The target is a tetratricopeptide repeat protein from an unclassified Wolbachia, possibly a single domain of it. The site lies toward its C-terminal end, on helices and a connecting loop.

Target sequence: MFSRSLTGSKKHYDSDHFEIVKPLANLGTVYGTLGDPQKAKELFERALPIFEKHYGSGHVQVAKLLANLGIAYGALGDHKKQEELLEQALPIFEKHYGPDHPEVAKLLAELDDI

Starting antibody Fv: VH: QVQLQESGPGLVKPSETLSLTCTVSGGSISSRGYHWGWIRQPPGKGLEWIGSISASGFTSYNPSLKSRVTISVDTSKNQFSLKMNSMTAADTAVYYCARYRLFYDKRSSSQFYTYLDYWGQGTLVTVSS VL: QSALTQPPSVSGAPGQRVAISCTGSSAYVEAINAFHWYQQLPRTAPKLLIYGNSNRPSGVPDRFSGSQSGTSASLVITGLQPEDEADYFCQSWAYDINVYVFGTGTKVTVL

Predicted structure:
């Protein structure tokens, strides 16, 4: 990631910073698929605050990142953190998709496995 | 074993509001993976889905009824409820509460379905002057 | 206007085989997710009979079987018995419009 130039143009860098960080979230998903949850966790944790600022904390894209991060924590043996993050994502998924949607059912199935 | 029991008036006047409650026993209404809802059956006719509510309080409604239906949950009483405004003779039916089970097979993302595994006994609601 | 159509009635003698179709309209292709079946004995609530096209819950006799082909499903009762006289409803979930849909219902008569 390229460092910001400081100053009163911070608002410009927030948008540009998001475009740099967005591929990191995608790469985190790839590392999770390859069986490297530690790297996935690190990438999702770097992306999360920037996603929250860009979308807002109640947005479905932030909730997807929370769910992915939770799955990475679970793969690392931290099931309490996994449950915490998936439970945080659940009401956002229900609001966005509707409670009977397959994405909500998928999230619920992940929670039941804990 | 989970059991569901409907309660409420059996007679409602035209234009008034129906209010029914379903009491859940043998299990928690807050259990994840289950939704709770209402179905009705006019005498001698088929089944019509009314709506459902998730453990988190989010609702889904039949689009044909949505403008006059409200489903809510009271976790402290282990109950959920139906309100239906502007009742007419066409709303005369047996009203059932039911539990909806959501299934998702993580091994195959195309294996998703939801079905009604437990039903209440039903309560007849007649709309008459 | 039901998304799932069933024959209004079927009949058979004891010991015979009956089949009940459940057909999704081509205009309602979203109703083909999976099919579930409910048995409603006279003056009783519906009871789950088959879920996920072909699975029997505990306590449902193996003379009841279900299958799916495309936008259609079938419930078959072999060895028909007098206690099987009931109404049978199929059900699916219409993914695209997020709605639970029931079939029109079939009355099974045991002769």
């Amino acid at each position: 990631m390229f460092s910001r130039s400081l100053t009163g143009s911070k608002k410009h860098y927030d948008s540009d910073h998001f475009e740099i960080v967005k591929p990191l979230a995608n790469l985190g998903t790839v590392y999770g698929t390859l069986g490297d949850p530690q790297k996935a966790k690190e990438l999702f944790e770097r992306a999360l605050p920037i996603f929250e600022k860009h979308y807002g904390s109640g947005h479905v894209q932030v909730a997807k990142l929370l769910a992915n991060l939770g799955i990475a924590y679970g793969a690392l043996g931290d099931h309490k953190k996994q449950e915490e993050l998936l439970e945080q994502a659940l009401p956002i998924f229900e609001k966005h998709y509707g409670p009977d949607h397959p994405e909500v059912a998928k999230l619920l199935a992940e929670l039941d496995d804990i | 074993q989970v059991q569901l029991q409907e309660s409420g008036p059996g007679l409602v006047k035209p234009s008034e509001t129906l209010s029914l409650t379903c009491t859940v026993s043998g299990g928690s209404i807050s259990s994840r993976g289950y939704h709770w809802g209402w179905i009705r059956q006019p005498p001698g006719k088929g089944l019509e889905w009314i709506g459902s509510i998730s453990a988190s309080g989010f609702t889904s409604y039949n689009p044909s009824l949505k403008s006059r239906v409200t489903i809510s949950v009271d976790t402290s009483k282990n109950q959920f409820s139906l309100k239906m405004n502007s009742m007419t003779a066409a709303d005369t039916a047996v009203y059932y509460c039911a539990r909806y089970r959501l299934f998702y097979d993580k091994r195959s993302s195309s294996q998703f379905y939801t079905y009604l595994d437990y039903w209440g006994q039903g309560t007849l609601v007649t709309v008459s002057s | 206007q039901s998304a799932l159509t069933q024959p209004p009635s079927v009949s058979g003698a004891p010991g015979q085989r009956v089949a009940i179709s459940c057909t999704g309209s081509s205009a309602y292709v979203e109703a083909i997710n999976a099919f579930h079946w409910y048995q409603q004995l006279p003056r009783t609530a519906p009871k789950l009979l088959i879920y996920g096209n072909s699975n029997r819950p505990s306590g449902v006799p193996d003379r009841f079987s279900g299958s799916q082909s495309g936008t259609s499903a079938s419930l078959v009762i072999t060895g028909l018995q007098p206690e099987d006289e009931a109404d049978y409803f199929c059900q699916s979930w219409a993914y695209d419009i997020n709605v639970y849909v029931f079939g029109t219902g079939t009355k099974v008569t045991v002769l």

Binder residues are marked heavy or light and numbered sequentially along each chain; unmarked residues belong to the target. All structures and outcomes here come from computation, with no affinity measured.

## Heavy 56

What does heavy S56R, in CDR-H2, do to the starting design?

Prediction: The variant is a far better predicted binder. Serine hydrogen-bonds to E94, whereas arginine forms a salt bridge with it and packs against L90, P91 and E94. Added charge and reach probably outweigh the contacts lost nearby at P99 and D100. This becomes the best design so far.

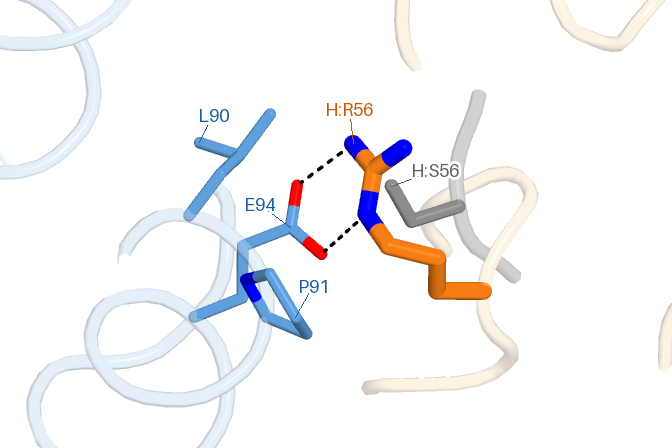
Heavy S56R beside L90, P91 and E94, with the old side chain gray, the new one orange and target residues blue. These views use one predicted model apiece and draw its polar contacts as dashes; the text goes by what most predictions agree on, which may be fewer bonds.

## Heavy 59, 104 and 112

How does the design fare with heavy T59R, Y104E and F112M?

Prediction: It is predicted to bind much worse, and no reliable complex emerges. In CDR-H3, heavy Y104 had rested on A105 and K106, and heavy F112 on H101, P102 and A105. Losing these rings may matter, but their effects cannot be separated from the CDR-H2 change.

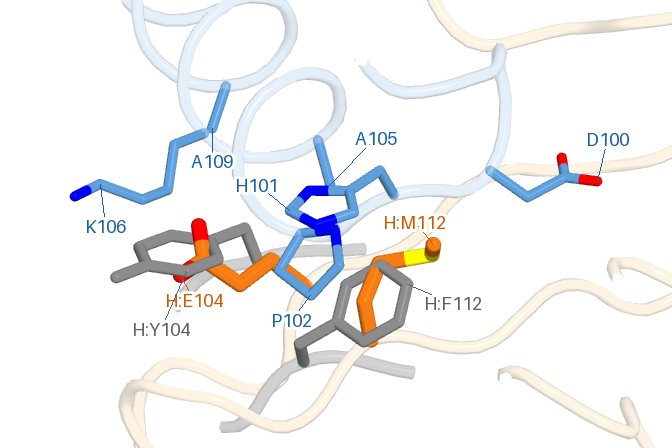
Heavy F112M and Y104E near H101, P102, A105 and K106.

## Heavy 58, 59 and 103

What follows from heavy F58W, T59Y and F103Y?

Prediction: The variant is far inferior by the score. Tryptophan keeps heavy F58's contacts with E94 and K95 but loses P91. Heavy Y59 finds no lasting partner, and heavy 103 still only grazes A105. The extra bulk appears to add nothing, though no single substitution can be blamed.

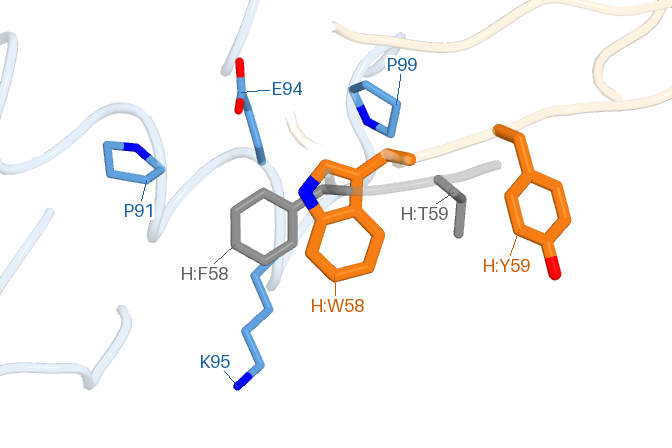
Heavy F58W and T59Y near P91, E94, K95 and P99.

## Heavy 59

What about heavy T59R alone?

Prediction: It is predicted to impair binding severely. Threonine only brushes P99, and arginine makes no stable target contact. Meanwhile, heavy S54 loses its hydrogen bond to E94 and heavy F58 shifts from P91 toward P99, suggesting that the substitution disturbs how CDR-H2 sits.

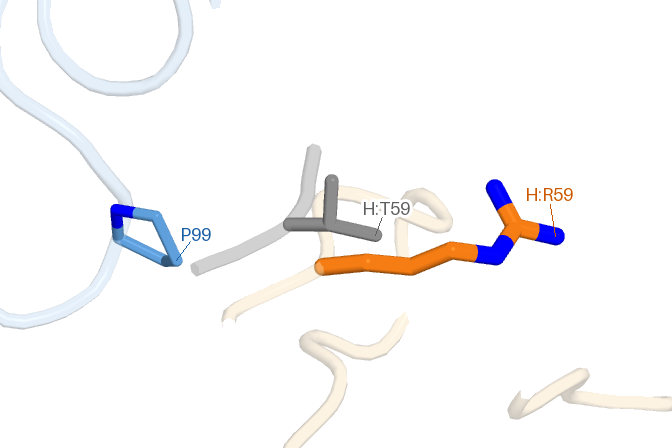
Heavy T59R near P99.

## Heavy 58 and light 93

How do heavy F58I and light W93Y compare with the best design so far?

Prediction: Predicted binding is essentially unchanged. Isoleucine holds E94 and K95 while trading P91 for P99, so a ring seems dispensable here. In CDR-L3, light 93 moves from H101 and P102 to D100. Neither substitution is kept.

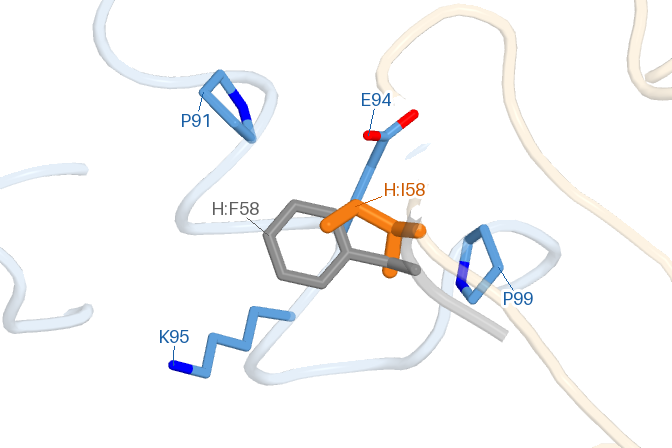
Heavy F58I among P91, E94, K95 and P99.

## Heavy 32, 33 and 104

What is the effect of heavy R32P, G33L and Y104H?

Prediction: This is a much poorer predicted binder, with no dependable placement on the target. In CDR-H1, heavy R32 had formed salt bridges with E83 and E87 and packed against L108 and L111. Proline cannot supply that charge or reach, although crowding at heavy 33 or the altered ring at heavy 104 could also contribute.

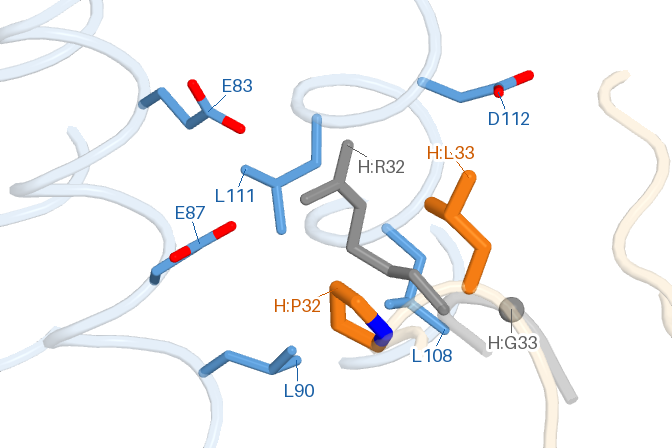
Heavy R32P and G33L near E83, E87, L108 and L111.

## Heavy 32 and 112

What happens with heavy R32H and F112I?

Prediction: Binding is predicted to be far worse, and the docking is uncertain. Histidine is shorter than arginine and mostly neutral, so it may serve E83 and E87 poorly. Isoleucine also removes the flat ring that lay against H101, P102 and A105. Either could be responsible.

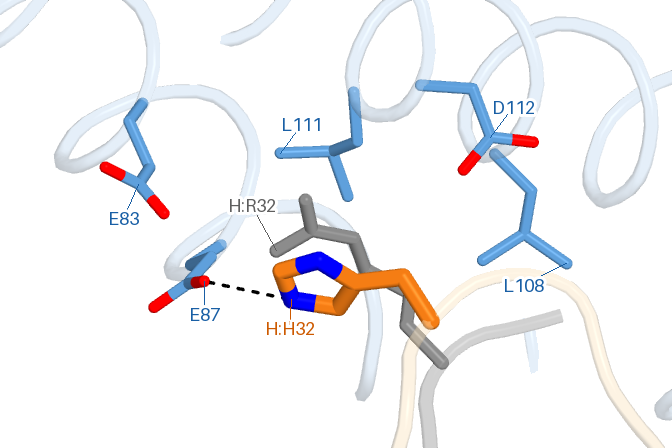
Heavy R32H near E83, E87, L108 and L111.

## Heavy 32 and light 100

Where do heavy R32S and light Y100F leave the design?

Prediction: The pair is inferior by the score. Serine hydrogen-bonds to E87 but gives up the salt bridges and leucine packing. Light F100, lacking tyrosine's hydroxyl, lets go of D100, as do the hydrogen bonds from heavy H35 and S52. A new salt bridge between heavy R101 and D112 apparently cannot compensate.

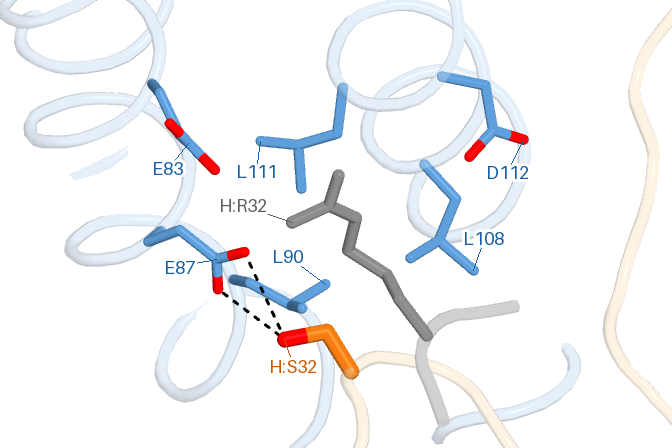
Heavy R32S near E83, E87, L108 and L111.

## Heavy 32, 112 and 114

What do heavy R32Y, F112Y and T114N do together?

Prediction: They are predicted to improve binding. Heavy Y32 replaces the salt bridges with hydrogen bonds to E83 and E87 while still covering L108 and L111, so positive charge seems optional here. Heavy Y112 keeps P102 and A105, loses H101 and hydrogen-bonds to the D100 backbone. Heavy N114 comes just within reach of D100. All three are carried forward, their individual contributions unresolved.

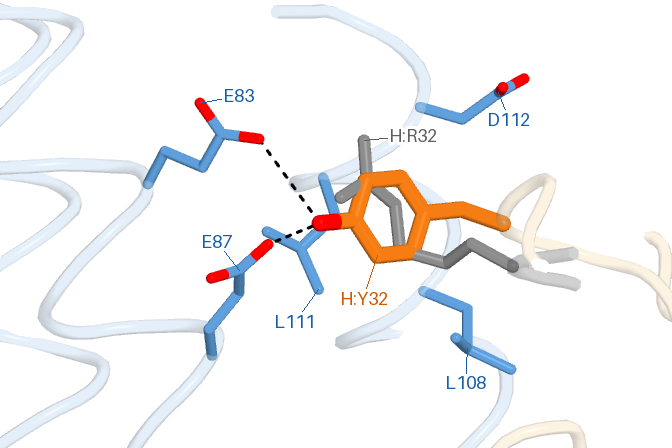
Heavy R32Y near E83, E87, L108 and L111.

## Heavy 54 and 114, light 100

How does the updated design respond to heavy S54A, heavy N114L and light Y100I?

Prediction: It becomes a far poorer predicted binder, without a trustworthy pose. Heavy S54 had hydrogen-bonded to E94, and light Y100 to D100. All three replacements are nonpolar, which plausibly leaves these carboxylates short of partners.

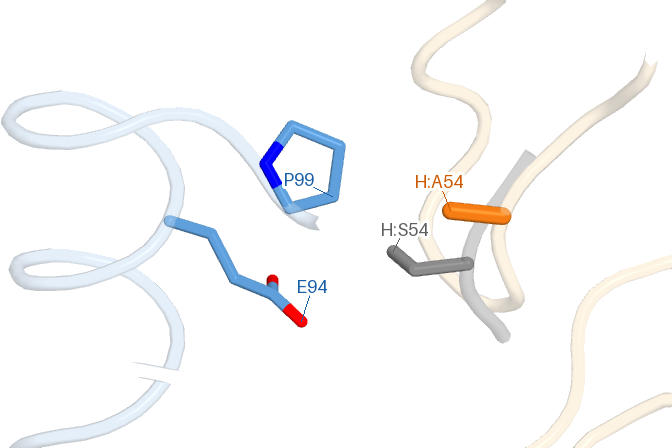
Heavy S54A near E94 and P99.

## Heavy 32 and 102, light 100

What comes of heavy Y32H, heavy L102F and light Y100D?

Prediction: The combination is predicted to impair binding greatly. Heavy F102 gains packing on V104, A105 and L108, but heavy H32 loses E83 and E87 and only skims L108 and D112. Light D100 loses contact with the target's D100, perhaps through repulsion. These losses may mask any benefit from the phenylalanine.

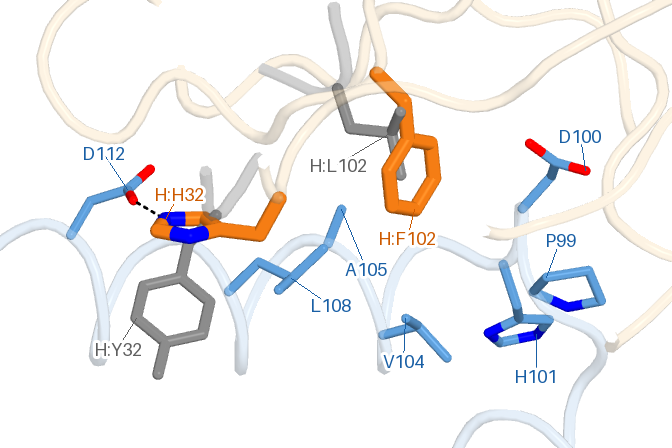
Heavy Y32H and L102F near V104, A105, L108 and D112.

## Heavy 104

What does heavy Y104P do by itself?

Prediction: The variant is predicted to bind worse. Proline touches A109 in place of A105 and K106, and nearby heavy K106 loses its salt bridge with E110. Tyrosine probably both covers this helix and allows a CDR-H3 shape that positions the lysine.

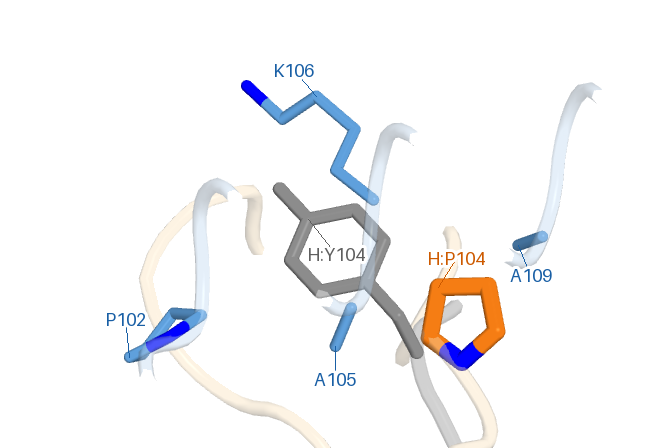
Heavy Y104P near A105, K106 and A109.

## Heavy 58, 104 and 106

How do heavy F58H, Y104N and K106N fare?

Prediction: They give a design far inferior by the score, whose binding mode is unresolved. More polar side chains replace the rings that covered P91 and A105, and asparagine cannot reproduce the lysine's salt bridges with E110 and D113. Any of these could contribute.

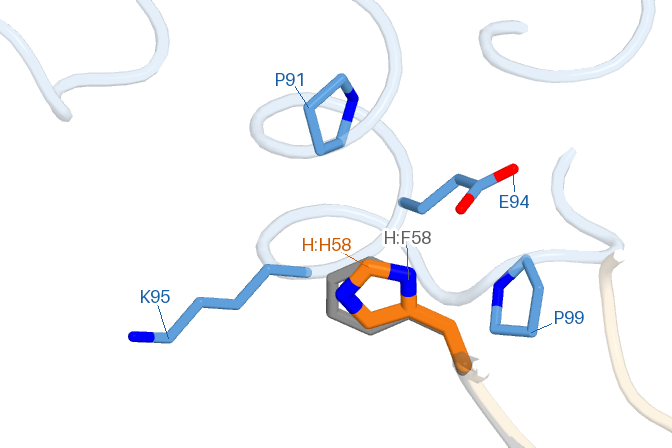
Heavy F58H near P91, E94, K95 and P99.

## Heavy 56 and light 100

What is the outcome of heavy R56K with light Y100A?

Prediction: Predicted binding is much worse, and no convincing complex forms. Lysine retains the charge but lacks the broad guanidinium group that arginine offered E94. Alanine cannot hydrogen-bond to D100 as tyrosine did, so the pairing does not show whether lysine alone would serve.

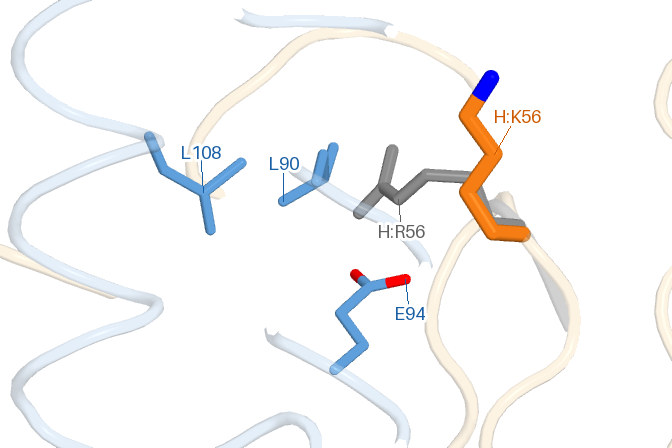
Heavy R56K near L90, E94 and L108.

## Heavy 116

What difference does heavy L116I make?

Prediction: The variant is about level by the score. Neither side chain at this CDR-H3 position has a persistent target contact, consistent with a conservative swap away from the interface. Leucine stays.

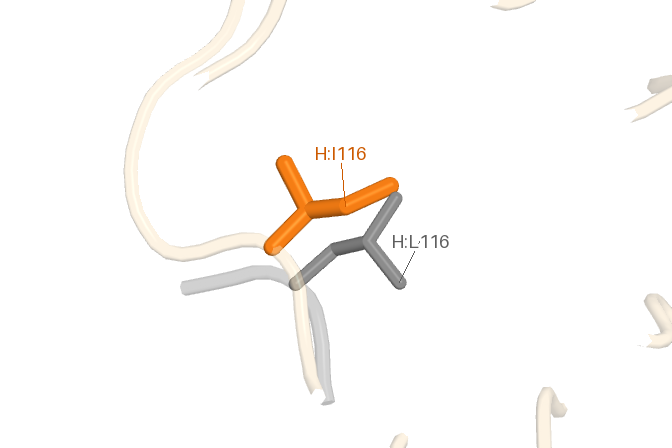
Heavy L116I, with no target residue close enough to draw.

## Heavy 35 and light 93

What results from heavy H35S and light W93F?

Prediction: This is a better predicted binder. Serine gives up histidine's packing on P99 and D100 but retains the hydrogen bond to D100, while light F93 keeps D100 and releases P102. New hydrogen bonds join heavy S52 to D100, heavy N114 to the D100 backbone and light N98 to the Y97 backbone; those from heavy Y32 to E83 and heavy S60 to D100 disappear. The smaller side chains may together let the target loop settle closer. Both are kept.

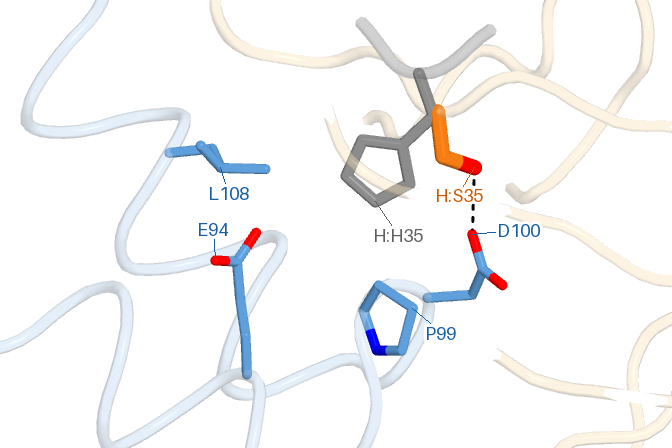
Heavy H35S near E94, P99, D100 and L108.

## What the target favors

The best design overall carries heavy R32Y, H35S, S56R, F112Y and T114N with light W93F. It has a confidently modelled interface and is predicted to bind far better than the start.

Final sequence: VH: QVQLQESGPGLVKPSETLSLTCTVSGGSISSYGYSWGWIRQPPGKGLEWIGSISARGFTSYNPSLKSRVTISVDTSKNQFSLKMNSMTAADTAVYYCARYRLFYDKRSSSQYYNYLDYWGQGTLVTVSS VL: QSALTQPPSVSGAPGQRVAISCTGSSAYVEAINAFHWYQQLPRTAPKLLIYGNSNRPSGVPDRFSGSQSGTSASLVITGLQPEDEADYFCQSFAYDINVYVFGTGTKVTVL

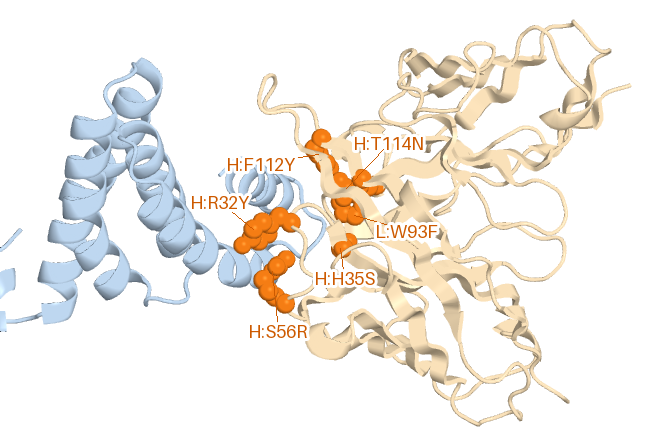
The final complex, with the target pale blue, the binder pale orange and side chains that differ from the start as orange spheres.

The predictions favor pairing this site's acidic groups while covering the nonpolar surface beside them. The clearest case is arginine at heavy 56, reaching E94 and L90 with heavy S54 alongside. Tyrosine or arginine at heavy 32 similarly spans E87, L108 and L111. Around D100, they favor hydrogen-bond donors at heavy 35, 52 and 114 and light 100.

Packing comes from a hydrophobic residue at heavy 58 and aromatic rings at heavy 104 and 112, while lysine at heavy 106 meets E110 and D113.

The predictions argue most directly against arginine at heavy 59 and proline at heavy 104. They also disfavor short side chains at heavy 32 and any tested replacement of light Y100, although that evidence comes only from combined substitutions.